# Side-chain replacements in a minibinder against a cofilin/tropomyosin-type actin-binding protein

The binder covered a largely helical surface of a eukaryotic cofilin/tropomyosin-type actin-binding protein, along with neighbouring loops and the target's N-terminus. Nonpolar and small residues lined the middle of this surface, with arginine and lysine side chains around them. All structures and outcomes described here were computed, so every statement about binding is a prediction with no measurement behind it.

Target sequence: MDIGIKVSDEVVQLWNELKIGKKYRWVIFTFSANLKEIIVEKKGEKDASYSSFLDELPPKDVRYAIYDYDFPMEDGTVRNKIVFVIWAPDVAPARRKMIITGSKVSLKNALPGVSVELQANDDADISEENMKTRCMKDVK

Starting binder sequence: MSESESRRERLMREMREDAWQFRRQMRRFFEEEAEGGGDPEELEREFREYFRAFVNNYRRAFLRAEQ

This is the structural model for those sequences.
């Protein structure tokens, strides 16, 4: 089979609803069972907490996600970044980590305007503290 | 500093990083699946499909960057 994994239309739709429509706090993407597509698995409403996002990440499998993150700056202003998350915990099957690595560039090309990328291999990497730190480095 | 990197240079760096990760996971893949009783010929074919997809995804990304 020589065909790459396609980004489903629903992924692009939810990306636009999150980015432009400001409809969701986060969206989680996974692979279809037949590995032909990247598809939407779950979405979090605008009032979703960061912990609710963490609860949806499988501890032993891979996921992509987009997170619309609001954070305070040292001067008291609130800034926003949309973060592309690659959740690939160290304990996930190597097969799954190869698949998620191999499709990343295709997904990024379908999500124009993402400025922050977060590779998360464990709980510390995906912690809210690290998310904020990563976003703060991208400001300016 | 890194902000002055061209789109093509950034894509080359990302490809090298992803290739390195892919190679790390390849060894683990064969070890894990062999321990699970996987057929070596089937595993090799499966790996080749993933590798080909990875290469094709980057080939397309480079073509887009030339626009």
């Amino acid at each position: 089979m020589d065909i790459g994994i396609k980004v489903s239309d629903e992924v692009v739709q939810l990306w636009n609803e999150l980015k432009i429509g400001k409809k969701y706090r986060w969206v989680i993407f996974t692979f279809s069972a037949n590995l032909k597509e990247i598809i939407v698995e779950k979405k979090g409403e605008k009032d979703a907490s960061y912990s609710s996002f963490l609860d949806e990440l499988p501890p032993k499998d891979v996921r992509y996600a987009i997170y619309d993150y609001d954070f305070p700056m040292e001067d008291g202003t609130v800034r926003n970044k949309i973060v592309f998350v690659i959740w690939a915990p160290d304990v996930a099957p190597a097969r799954r980590k190869m698949i998620i690595t191999g499709s990343k560039v295709s997904l990024k090309n379908a999500l124009p305007g993402v400025s922050v990328e977060l590779q998360a291999n464990d709980d510390a990497d995906i912690s809210e503290e690290n998310m904020k730190t990563r976003c703060m480095k991208d400001v300016k | 500093m890194s902000e002055s990197e061209s789109r093509r240079e950034r894509l080359m760096r990302e490809m090298r990083e992803d290739a390195w990760q892919f190679r790390r996971q390849m060894r683990r893949f064969f070890e894990e699946e062999a321990e699970g009783g996987g057929d070596p010929e089937e595993l090799e074919r499966e790996f080749r499909e993933y590798f080909r997809a990875f290469v094709n995804n980057y080939r397309r990304a480079f073509l887009r960057a030339e626009q």

The 67-residue binder presented two helices to the target. In each round, a script made one or two replacements in the reference, meaning the best design so far, and the variant was compared with it. Replaced positions always belong to the binder.

## Salt bridges and packing along the target helix

Round 1 changed D to T at position 18, and the predicted effect was negative. In the first helix, D18 had rested against target T101 and formed a salt bridge with target K104. Threonine kept the T101 contact but has no charge to pair with lysine, which probably accounted for the decline.

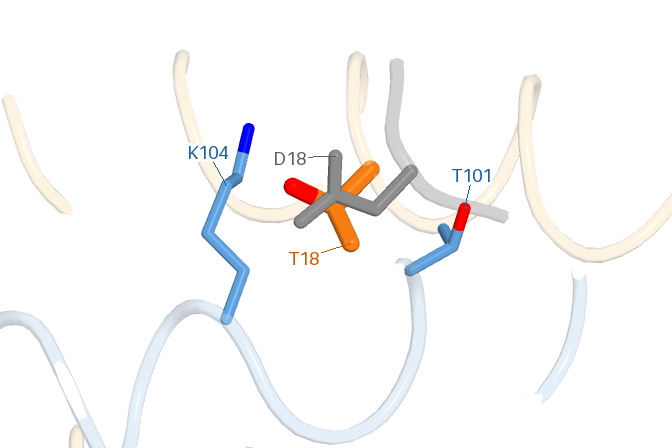
D to T at position 18 beside target T101 and K104, with the old side chain gray, the new one orange and target residues blue. Each close-up shows one of several predicted models, with close polar atoms joined by dashes; the description keeps to bonds found in a majority of the models.

Round 2 combined E to D at position 46 with F to D at position 54, and the variant underperformed badly in silico. In the second helix, E46 had paired with target R95 and F54 had covered target G102. The variant could not be placed reliably on the target. Burying a carboxylate where a nonpolar ring had been was a plausible cost, although the replacements were not separated.

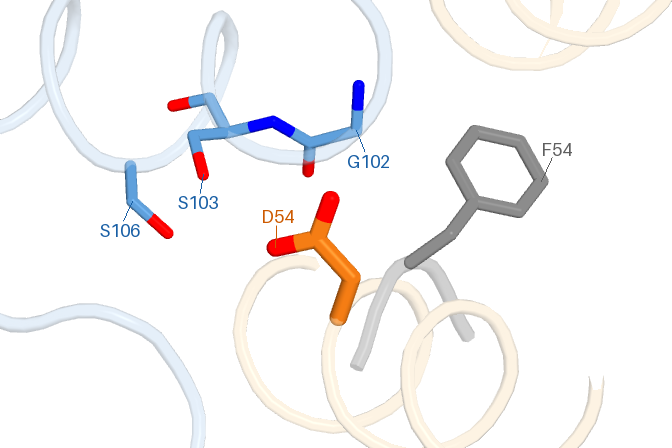
F to D at position 54, laid onto the earlier design's pose, with target G102, S103 and S106.

In round 3, F to V at position 22 with E to H at position 46 was predicted to be strongly deleterious. F22 had leaned on target M98 from the first helix, while E46 had supplied a counter-charge to target R95. Reduced bulk, the lost charge or both may have mattered, but no dependable binding arrangement emerged to distinguish them.

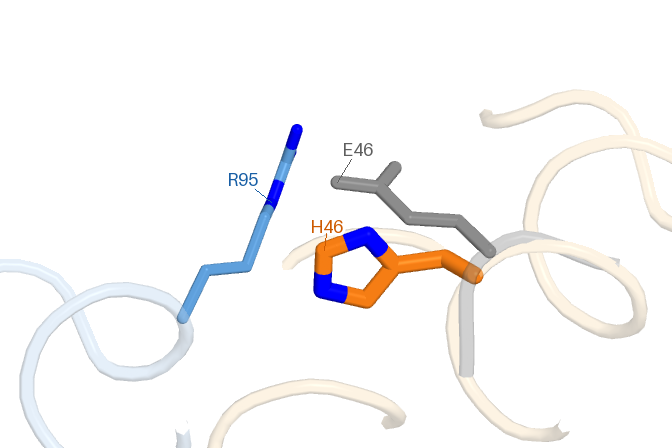
E to H at position 46, with target R95.

Round 4 introduced E to N at position 49 and A to I at position 61, with a large negative predicted effect. Along the second helix, E49 had lain against target M1, and A61 had grazed target V105 and N109. Branched isoleucine might have crowded that spot, but the variant's placement was too uncertain to tell. The starting design remained the reference.

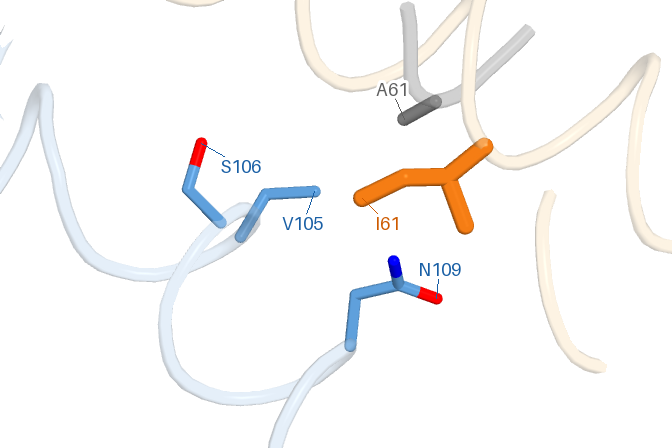
A to I at position 61, with target V105, S106 and N109.

## The margins and the surface over target G102

Round 5 paired M to F at position 15 with A to G at position 53, and the variant outperformed the reference in silico. Position 15, in the first helix, had no persistent target contact with either side chain. In the second helix, glycine gave up alanine's faint contact with target G4. These contacts did not explain the gain. Both replacements were carried forward.

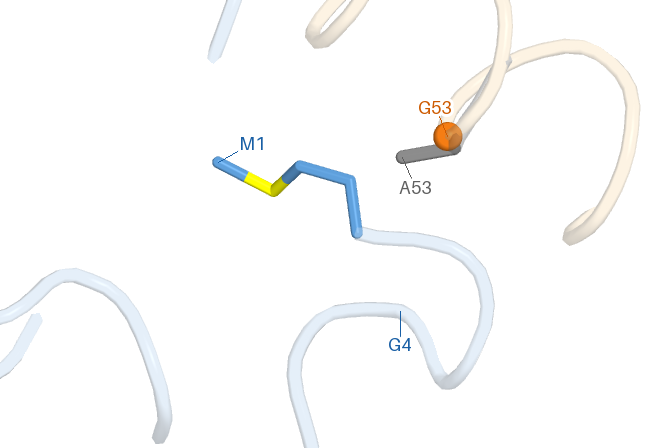
A to G at position 53, with target M1 and G4.

For F to H at position 54, in round 6, the predicted effect was strongly negative. Histidine still covered target G102, and binder R28 even gained a hydrogen bond to the backbone of target A92. Glycine has no side chain and lets an opposing residue approach closely, so the more polar ring may have been shielded from water without adequate compensation.

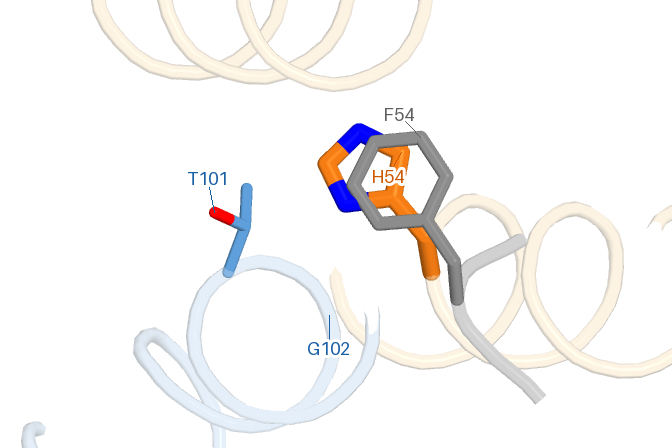
F to H at position 54, with target T101 and G102.

## The region around target A94 and R95

Round 7 changed E to K at position 32 and was predicted to be highly deleterious. From the first helix, E32 had hydrogen-bonded to the backbone of target A94, whereas lysine found no lasting partner. Exposed backbone NH groups at the start of a helix favor an acceptor such as glutamate, a role that lysine's side chain cannot fill. This likely explained the loss.

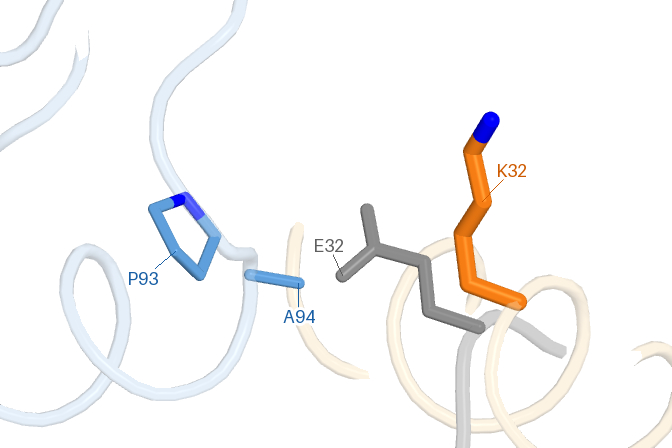
E to K at position 32, with target P93 and A94.

In round 8, Q to L at position 25 was predicted to be beneficial. Leucine kept this first-helix position's contacts with target K97 and M98 and added target A94. Binder R28 also settled against A94 and hydrogen-bonded to the backbone of target A92. A nonpolar side chain probably suited this patch of alanine, methionine and lysine's hydrocarbon stem better than an amide did. The variant became the reference.

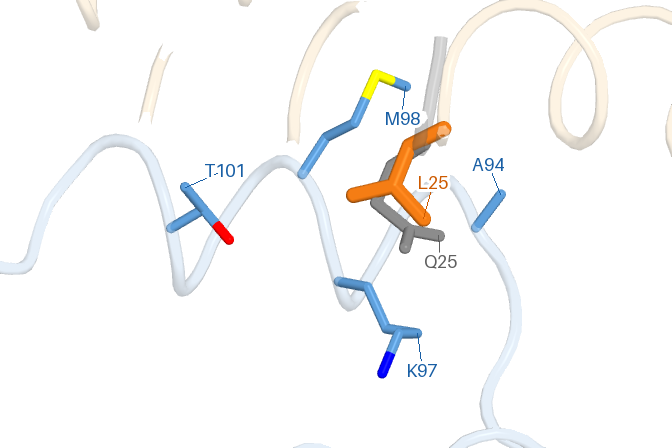
Q to L at position 25, with target A94, K97, M98 and T101.

Round 9, E to Y at position 33, underperformed by a wide margin in silico. E33, late in the first helix, had formed a salt bridge with target R95, while tyrosine held no stable contact. Although binder E46 also paired with R95, it apparently could not make up for the missing acid.

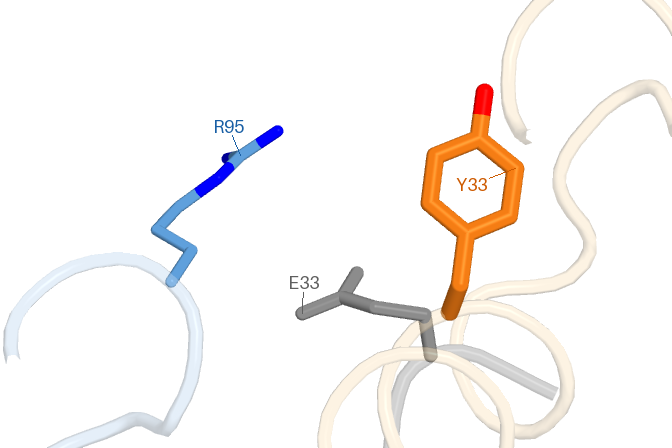
E to Y at position 33, with target R95.

## The periphery and the polar rim

Round 10 changed L to E at position 63, which was predicted to be neutral. Neither residue engaged the target from this site near the end of the second helix, consistent with its tolerance of a new charge. The reference kept L63.

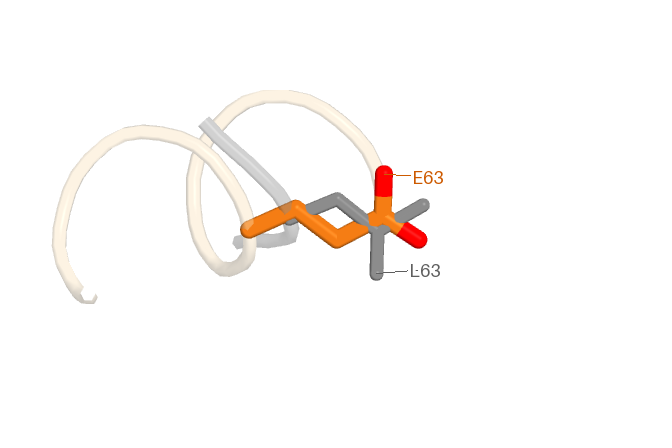
L to E at position 63, with no target residue near enough to be drawn.

Round 11 combined D to I at position 18 with R to F at position 28, and the predicted effect was sharply negative. I18 still touched target T101 but lost the salt bridge to target K104. F28 only brushed target A94 and lacked arginine's hydrogen bonds to the backbone of target D90 and A92. Removing a positive charge near target K97 apparently did not offset these losses, whose individual costs were not resolved.

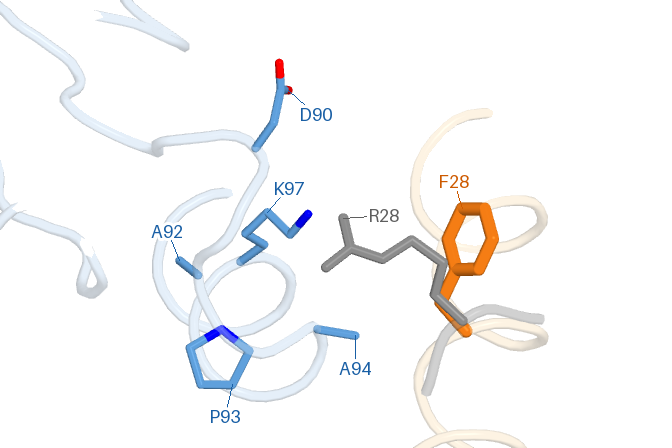
R to F at position 28, with target D90, A92, P93, A94 and K97.

## The central patch and the target's N-terminus

In round 12, F to M at position 54 with R to N at position 60 performed about as well as the reference in silico. Methionine covered target G102 as phenylalanine had, while N60 lost arginine's hydrogen bond to the backbone of target D2. Together with the aspartate and histidine variants, this suggested that nonpolar character mattered more than a ring at position 54, though opposing effects could have cancelled. Neither replacement was retained.

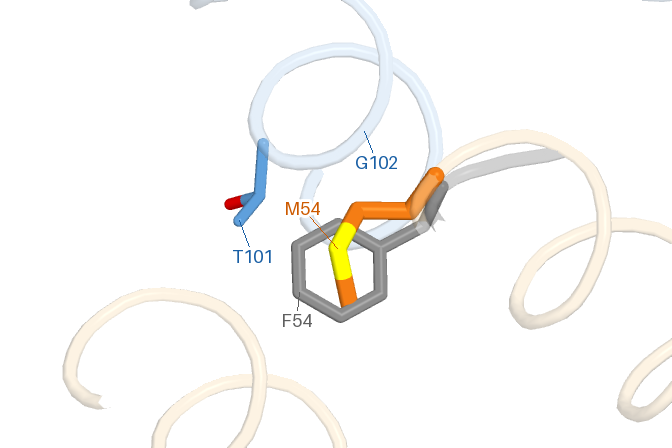
F to M at position 54, with target T101 and G102.

Round 13 introduced F to I at position 22 and N to A at position 56, and the predicted effect was positive. F22 had by then contacted target M98, T101 and G102, whereas I22 touched only T101. A56 gave up a marginal contact with target D2.

Elsewhere, binder F29 gained packing against target M1, and binder E46 and E49 gained hydrogen bonds to its backbone, while binder Y50 lost contact with target R95 and I99. Closer engagement of the N-terminus may have produced the gain, but neither replacement could be credited alone. The similar valine at position 22 in round 3 had come with the loss of E46, so the two results need not conflict. Both replacements entered the reference.

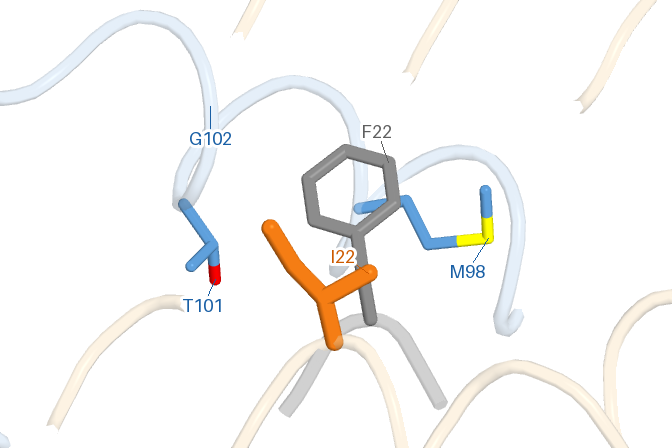
F to I at position 22, with target M98, T101 and G102.

Round 14 joined D to T at position 18 with F to H at position 54 and was predicted to be severely deleterious. D18 had bridged to target K104, and F54 now only skimmed target I3 and G102. No trustworthy complex was obtained for the variant. Each replacement had already underperformed alone, so both may have contributed.

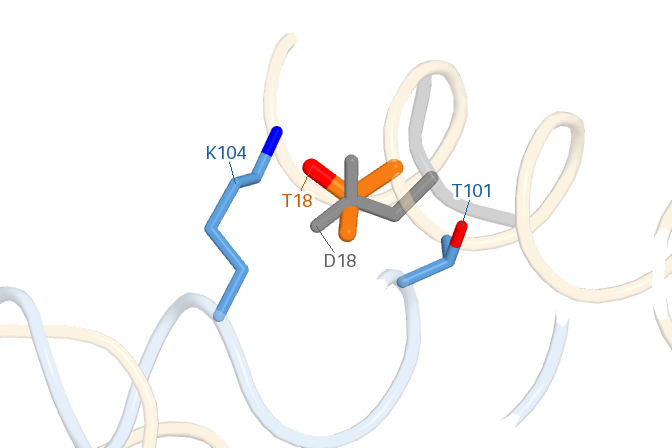
D to T at position 18, laid onto the earlier design's pose, with target T101 and K104.

## The flanks of the central patch

In round 15, L to M at position 43 with Y to S at position 58 greatly underperformed in silico. In the second helix, M43 lost leucine's slight contact with target R95, and S58 scarcely reached target V105, on which tyrosine had rested. The three contacts with target M1 gained in round 13 disappeared, although binder Y50 returned to target I99. Uncovering V105 was a plausible cause, but position 43 could not be excluded.

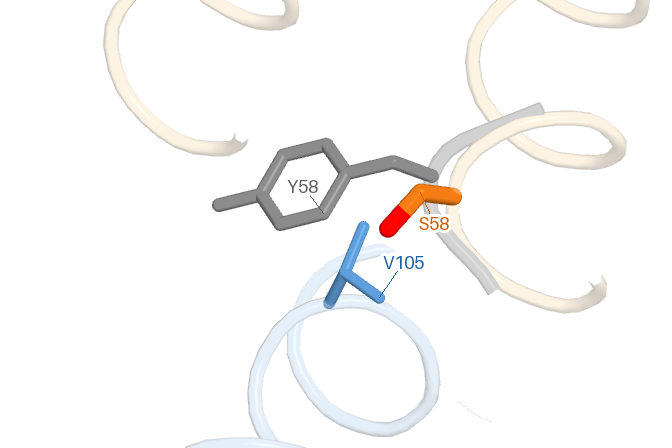
Y to S at position 58, with target V105.

Round 16 applied D to T at position 18 alone, with a strongly negative predicted effect. D18 had retained its contacts with target T101 and K104, but the variant had no well-defined position on the target. The result again pointed to the salt bridge, though the contacts did not show why the penalty exceeded that in round 1.

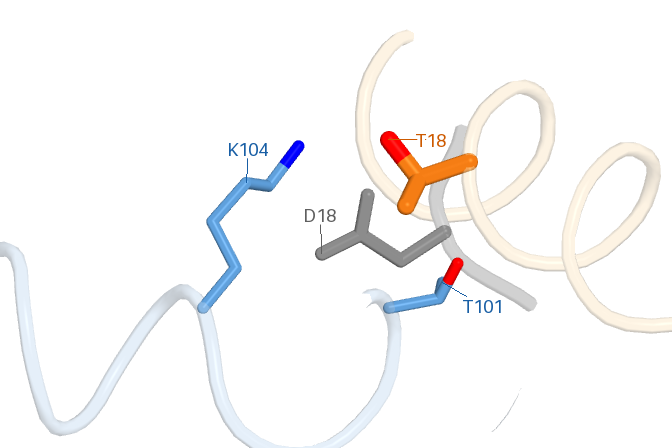
D to T at position 18, superimposed on the earlier design's pose, beside target T101 and K104.

Round 17 paired E to D at position 46 with R to Q at position 52 and was predicted to be neutral. D46 preserved the salt bridge with target R95 and the backbone hydrogen bond with target M1, and made further contact with M1. Position 52 stayed clear of the target, while binder L25 lost target A94. A shorter acid thus seemed sufficient, making position 54 the likelier source of the decline in round 2. The reference was unchanged.

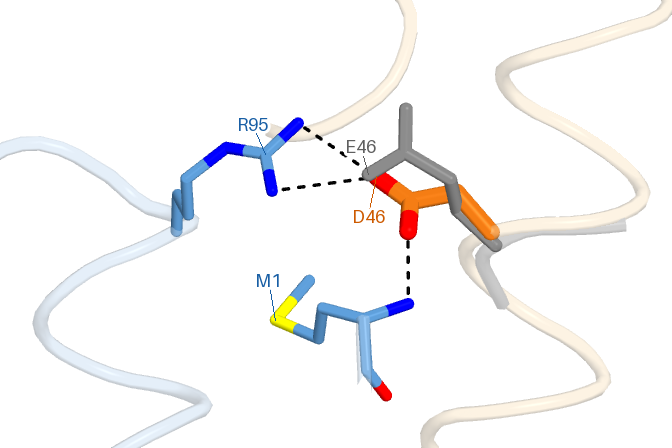
E to D at position 46, with target M1 and R95.

## The whole interface

The best design came from round 13. It carried M to F at position 15, F to I at position 22, Q to L at position 25, A to G at position 53 and N to A at position 56. It far outperformed the starting binder in silico, and its interface was modelled with confidence.

Final binder sequence: MSESESRRERLMREFREDAWQIRRLMRRFFEEEAEGGGDPEELEREFREYFRGFVANYRRAFLRAEQ

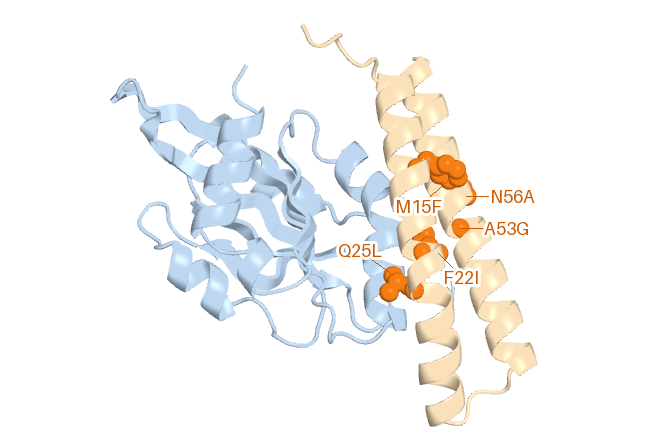
The final complex, with the target pale blue, the binder pale orange and side chains that differ from the start as orange spheres.

The predictions favored a nonpolar centre over target A94, M98, T101 and G102. Leucine suited binder position 25, phenylalanine or apparently methionine suited position 54, and isoleucine at position 22 was favored together with A56. Binder F29, F47 and Y50 also surrounded target M98 but were never varied. Bulk at position 58 over target V105 and contact with the target's N-terminus both appeared useful, on evidence from paired replacements.

Around that centre, the predictions favored specific polar partners: binder D18 for target K104, binder E33 and an acid at position 46 for target R95, and binder E32 and probably R28 for the backbone of target D90, A92 and A94. They disfavored neutralizing or reversing those acids, trading polar rim contacts for hydrophobic bulk, and placing a polar side chain over target G102.